Client: The target is the DUF3168 domain-containing protein from Tenacibaculum soleae.

Target sequence: MFTEFSTQVNTDLRSVTNLTALLSKGVDGVRPLMAEAEDGDNLVVYRVKNNGLATKDYAQEWQLVVTCWATTYNTAVQIADAVIIGLLEYRKYRFVGGEPQFNEQGQIYTELIFNILK

Starting minibinder: SPSRVYREIAREAGGRLPEVVRDGRPRLALLRAPSPSGRYVAVTLVDENRRARFFVLDLRDPDDREFYEEIRRAQ

In silico complex, binder last:
């Protein structure tokens, strides 16, 4: 399940042309788990998590977290919108919410949370 | 910080963010790009503490469509 969802997410994100056109490294700007220095300034990092025991009904809940990094607020929003809208068109994800933030170093990032539909 | 994010949102909106009521509370709203299919619209809502959150409206959902129209009318 985890590997299958991670592969699905990788494929789905890399297929969103509106997203990859905004990334410094194109499709290679879609990264699992954590960014590397050579990934450039505009990238997305994704991770899949299971919240099964944390749900009120004890059902298996799979979530996708996409962290969008950019050098400017406007670019960060464009990347976030491309991720949200692009993933929703696949009908495999439900968007839970997101919050744009500046970190202590002044970098802009947006953490987006989706539920993964079976 | 929330205030830095708020200033960027206000600049994006040209200084004008329509106020709408959500769950009995005023929110500032900004409509963002629609999906290619036209079914989804990204929206930013700003609460009374100037915290911004991203949402998406599914225009096939009657409640989401009504909220979308409310934001458009408030512009």
């Amino acid at each position: 399940m985890f590997t299958e969802f991670s592969t699905q997410v990788n494929t789905d994100l890399r297929s969103v042309t509106n997203l990859t056109a905004l990334l410094s490294k194109g499709v290679d700007g879609v990264r699992p788990l954590m960014a590397e220095a050579e990934d450039g300034d505009n990238l997305v990092v994704y991770r899949v998590k299971n919240n099964g025991l944390a749900t009120k009904d004890y059902a298996q809940e799979w979530q996708l977290v996409v962290t969008c990094w950019a050098t400017t607020y406007n670019t960060a929003v464009q990347i976030a919108d491309a991720v949200i809208i692009g993933l929703l068109e696949y009908r495999k994800y439900r968007f839970v919410g997101g919050e744009p933030q500046f970190n202590e170093q002044g970098q802009i990032y947006t953490e987006l949370i989706f539920n993964i539909l079976k | 910080s929330p205030s830095r994010v708020y200033r960027e949102i206000a600049r994006e909106a040209g200084g004008r963010l329509p106020e709408v009521v959500r769950d009995g509370r005023p929110r500032l709203a900004l409509l963002r790009a629609p999906s290619p299919s036209g079914r989804y619209v990204a929206v930013t809502l700003v609460d009374e503490n100037r915290r911004a959150r991203f949402f998406v409206l599914d225009l096939r959902d009657p409640d989401d469509r009504e909220f979308y129209e409310e934001i458009r009318r408030a512009q």

Consultant: Every structure and outcome discussed here is computed rather than measured.

Client: The first round makes E8F and V56L in the binder. What happens?

Consultant: The modelled interface deteriorates sharply, and no reliable pose emerges. In the starting design, our reference, E8 on helix 1 rests against the target's Y73 and F102, while V56 on strand 4 meets its I84, L88 and F95. Both replacements are bulkier and may crowd the interface, but their effects can't be separated.

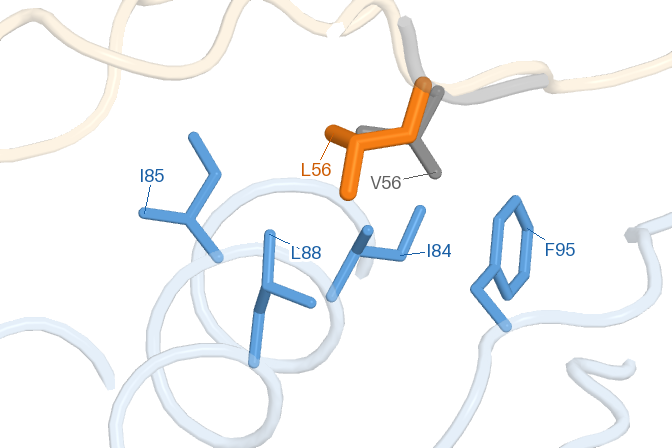
V56L beside target I84, I85, L88 and F95, with the old side chain gray, the new one orange and target residues blue. The close-ups each come from a single predicted structure, whose polar contacts are dashed; only those that persist from model to model count as bonds in the text.

Client: What about R32K with S37A?

Consultant: The pair scores far below the reference, with no dependable placement. R32 on strand 2 lies against target V77 and forms a salt bridge with D81; S37, in a loop, hydrogen-bonds to target E89. Lysine keeps the charge with less reach, and alanine lacks the hydroxyl, so either could be responsible.

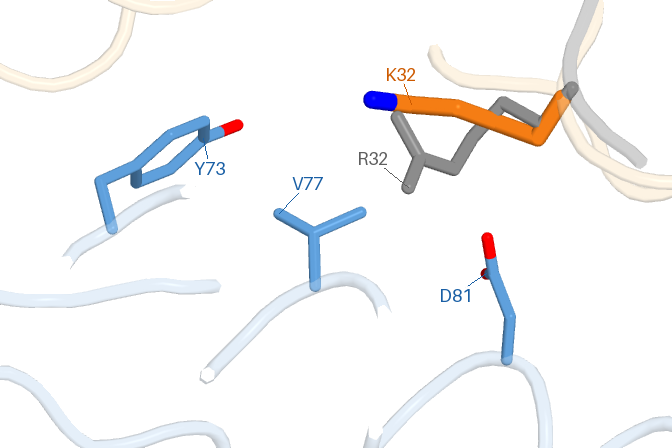
R32K near target Y73, V77 and D81.

Client: And R4Y alone?

Consultant: Predicted binding is much weaker. R4 on helix 1 leans on target F102, but the tyrosine variant has no convincing pose. A rigid ring may be a poor substitute for a flexible, positively charged chain there.

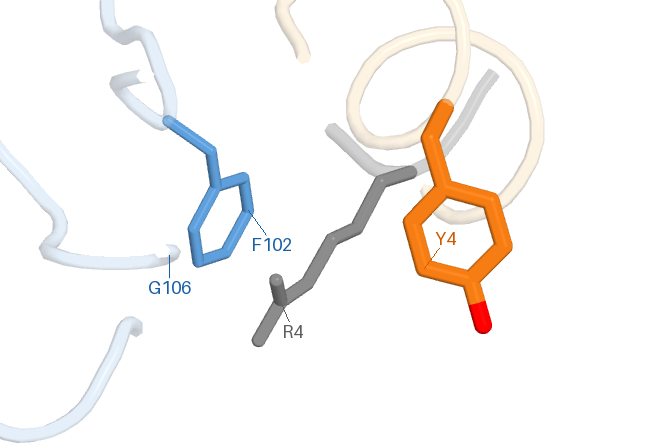
R4Y with target F102 and G106.

Client: How does R4I fare alongside R53K?

Consultant: Far below the reference, with the binder's position uncertain. Isoleucine replaces the long chain against F102 with a branched, uncharged one. R53 on strand 4 only grazes target G98 and E99, which makes position 4 the likelier cause, though this round doesn't isolate it.

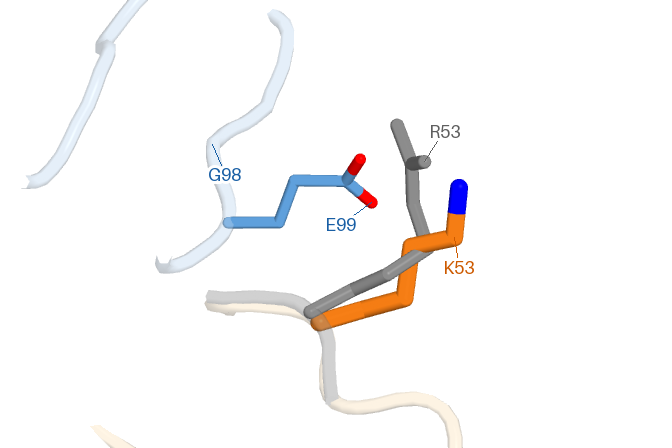
R53K beside target G98 and E99.

Client: Next come E8K and A33S.

Consultant: Predicted affinity is far lower, and the complex can't be modelled with confidence. E8K reverses the charge against target Y73 and F102, while A33S adds a hydroxyl on strand 2, where alanine just brushes target I85. Either edit might be the trouble.

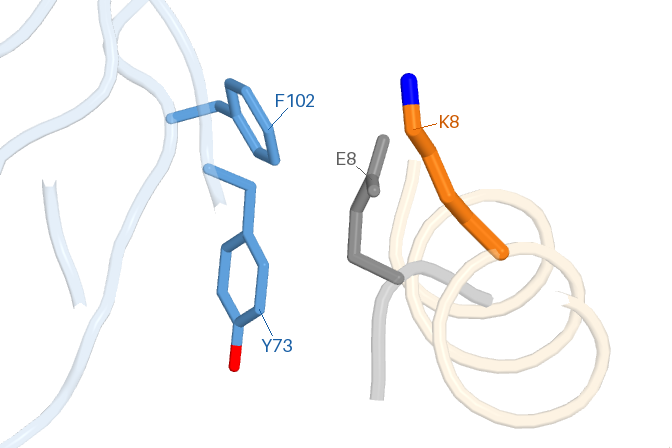
E8K with target Y73 and F102.

Client: What does R11E do?

Consultant: It scores far below the reference and yields no trustworthy pose. R11 on helix 1 has no consistent contact with the target, so contacts don't explain this. The charge reversal might disturb the binder itself.

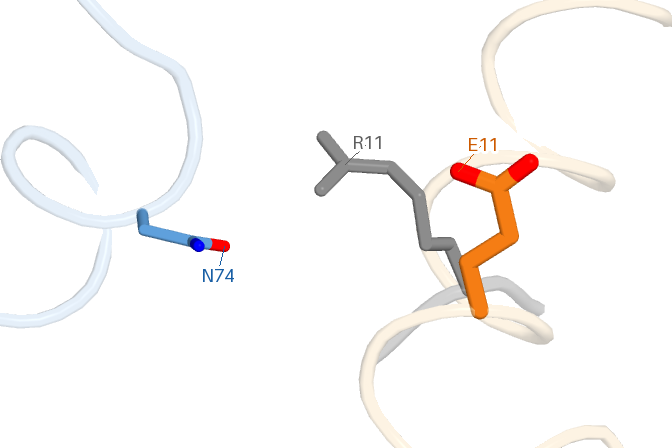
R11E near target N74.

Client: And R32V?

Consultant: The modelled interface deteriorates greatly, leaving no clear binding arrangement. Valine is short and uncharged, so it cannot reproduce arginine's salt bridge with target D81 and may not reach V77. That suggests the arginine is an anchor.

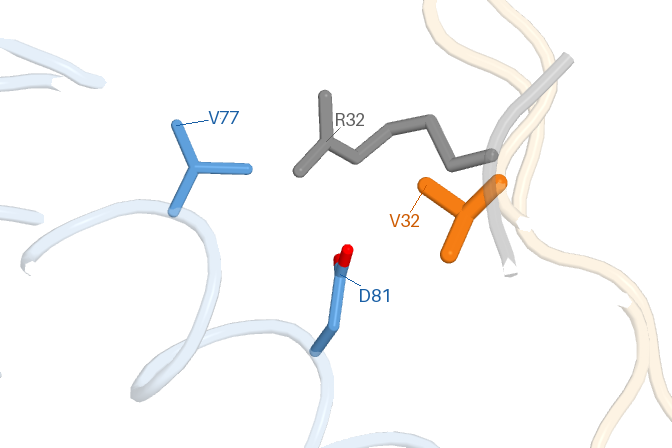
R32V beside target V77 and D81.

Client: What comes of V56A?

Consultant: Predicted binding is much stronger, and this becomes the reference. Valine sat firmly against target I84, L88 and F95, whereas alanine only skims them. Meanwhile binder S35 and Y40 gain contact with target E89, and S37 adds a backbone hydrogen bond to it. The smaller side chain probably lets the neighbouring loop settle closer.

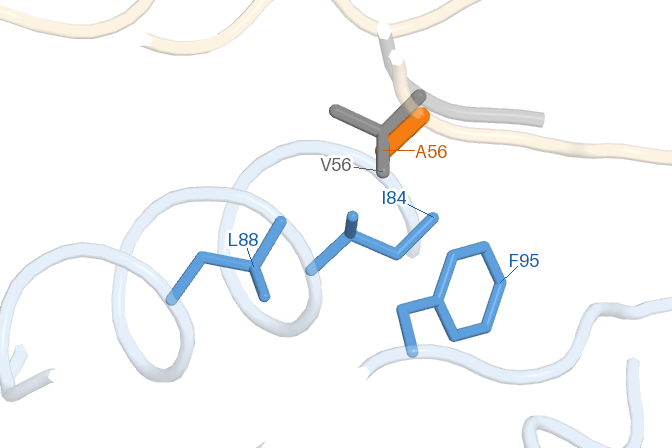
V56A with target I84, L88 and F95.

Client: On that background, how is A42V?

Consultant: The modelled interface improves, so the edit joins the reference. Alanine on strand 3 hardly reached target D81 and I85; valine nestles against I84 and I85. It seems to fill spare hydrophobic space along that target helix, although binder S35 loses its packing against E89.

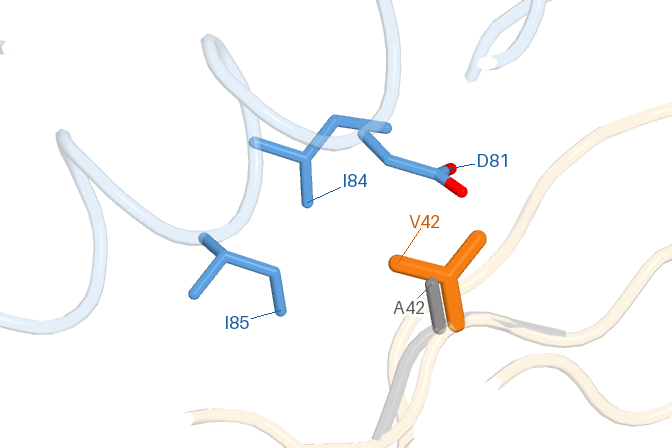
A42V beside target D81, I84 and I85.

Client: What about R4K?

Consultant: Predicted affinity is essentially unchanged, and R4 stays. Lysine lies against target F102 just as arginine does. Set beside the tyrosine and isoleucine variants, this suggests the position suits a long, flexible, positive side chain.

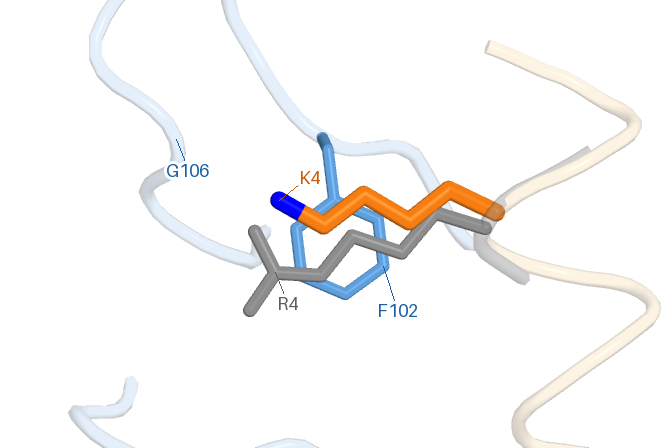
R4K with target F102 and G106.

Client: And R51H?

Consultant: It scores about level with the reference and isn't kept. R51 on strand 4 forms a salt bridge with target E99, while histidine makes no lasting contact. Binder S1 and E12 also lose hydrogen bonds to target F102 and Y73, but binder R39 is no longer near the similarly charged target R91. The bridge appears dispensable, or its loss is offset.

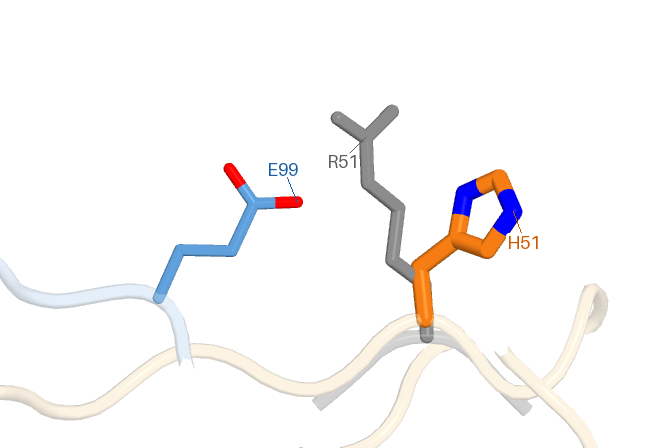
R51H near target E99.

Client: How does A56T compare?

Consultant: Predicted binding is far weaker. Threonine presses on target L88 and F95, which alanine only skimmed, and binder E12 gains contact with target Y73. More contact doesn't help here: threonine is branched like valine and probably brings back the crowding, while also putting a hydroxyl against a hydrophobic patch.

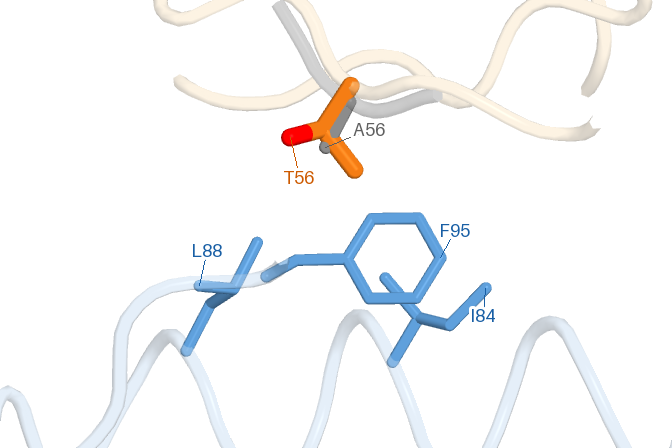
A56T with target I84, L88 and F95.

Client: What happens with R53H?

Consultant: The modelled interface holds steady, and the reference stands. Histidine, like arginine, sits at the fringe of target G98 and E99. Binder A52 gains contact with target P100, and binder F54 trades packing on G98 for I84, with no evident net benefit.

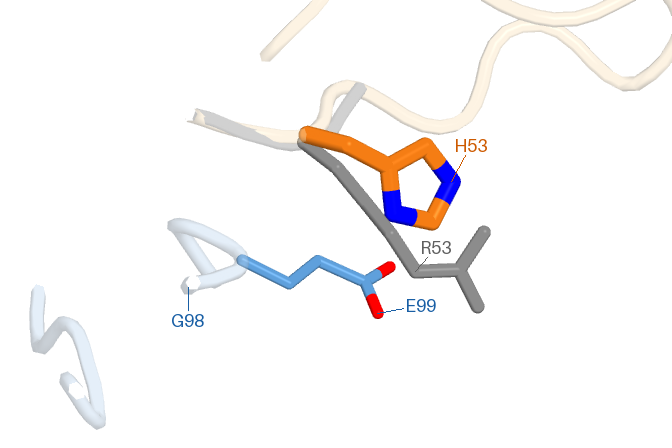
R53H beside target G98 and E99.

Client: And P36R?

Consultant: Predicted affinity is about the same, so proline stays. It lightly brushes target I85 and E89 from the loop, and arginine finds no stable partner despite E89's opposite charge. Binder V42 gains contact with target D81, while binder S1 loses its backbone hydrogen bond to F102.

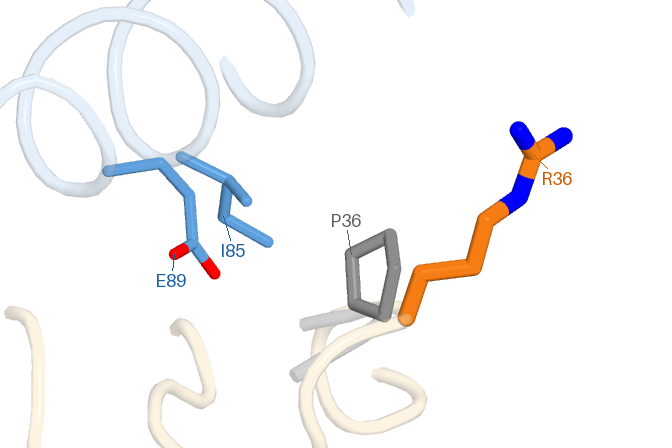
P36R near target I85 and E89.

Client: How about I9V together with Y40W?

Consultant: The pair scores above the reference, and both edits carry forward. Position 9 on helix 1 remains only marginally in touch with target Y73. On strand 3, tyrosine lay against target L88 and E89, while tryptophan keeps just L88, a natural partner for its large ring. Binder V42 now meets target D81, and R53 packs and forms a salt bridge with E99, though E12 loses its hydrogen bond to Y73. Neither edit can take the credit alone.

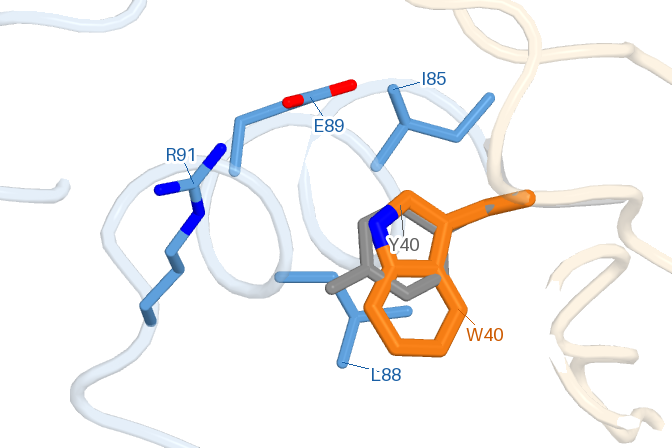
Y40W with target I85, L88, E89 and R91.

Client: What does V5I bring?

Consultant: Predicted binding is comparable, so the reference keeps V5. Valine on helix 1 covers target P100 and F102; isoleucine also reaches Q101, while binder V42 loses contact with D81. Either branched hydrophobic side chain seems to fit.

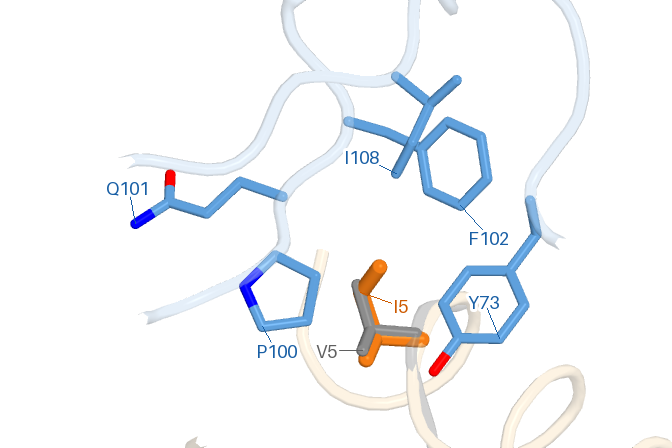
V5I beside target P100, Q101 and F102.

Client: And R51K with A56Q?

Consultant: The modelled interface deteriorates severely, with no credible pose. Lysine retains the charge that paired R51 with target E99, but glutamine puts a long polar chain where alanine skimmed I84, L88 and F95. Earlier rounds point toward A56Q, without this one isolating it.

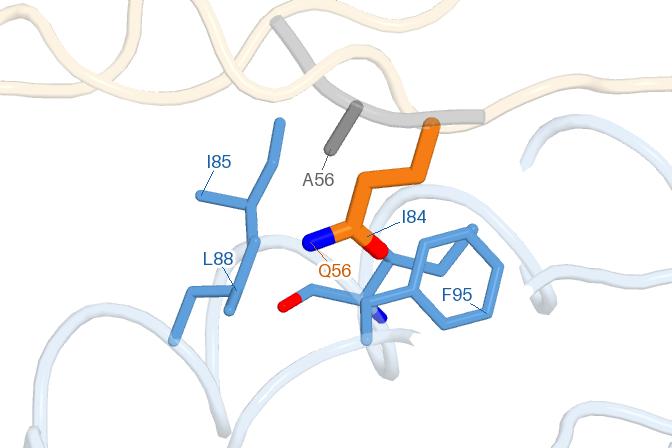
A56Q with target I84, I85, L88 and F95.

Client: What about V42H?

Consultant: Predicted affinity is much lower, and the binder can't be placed reliably. Valine fits against target D81, I84 and I85. Histidine's ring is probably too large and polar for a space that favors valine over alanine.

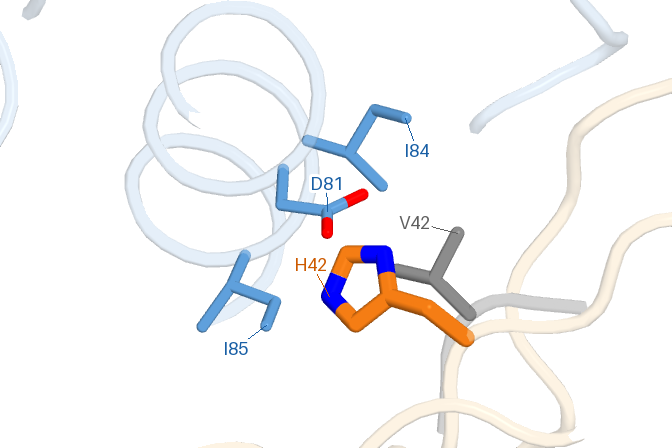
V42H beside target D81, I84 and I85.

Client: Which design comes out best overall?

Consultant: The one carrying I9V, Y40W, A42V and V56A. It scores far above the start, and its interface is predicted with confidence.

Final sequence: SPSRVYREVAREAGGRLPEVVRDGRPRLALLRAPSPSGRWVVVTLVDENRRARFFALDLRDPDDREFYEEIRRAQ

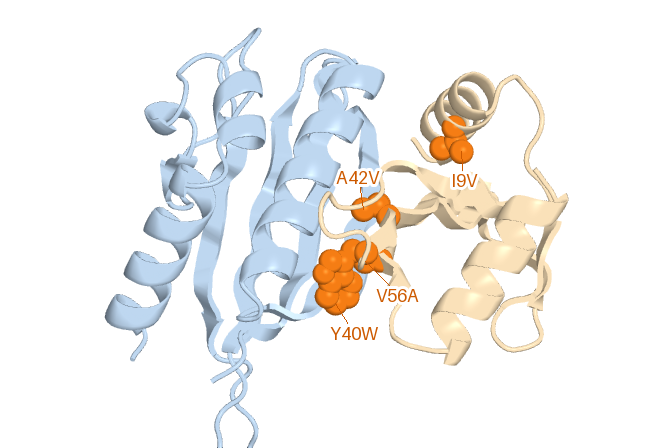
The final complex, with the target pale blue, the binder pale orange and side chains that differ from the start as orange spheres.

Client: So what does this target want from a binder?

Consultant: The predictions favor carefully sized side chains along the target helix bearing I84, I85 and L88: alanine at binder position 56, valine at 42 and an aromatic at 40, where tryptophan is supported only together with I9V. They favor keeping R32 paired with target D81. Around target F102, they favor arginine or lysine at 4 and valine or isoleucine at 5, with E8 retained, though it is only ever changed alongside other edits.

The final model also has binder S35 and S37 hydrogen-bonding to target E89, and binder F54 lying against target A80, F95, P100 and T110 with a backbone hydrogen bond to G98. None of these is tested alone. Positions 51 and 53 form salt bridges with target E99, yet each tolerated histidine earlier, and 36 accepts arginine.

The predictions argue against anything larger than alanine at 56, histidine at 42, tyrosine at 4, valine at 32 and glutamate at 11.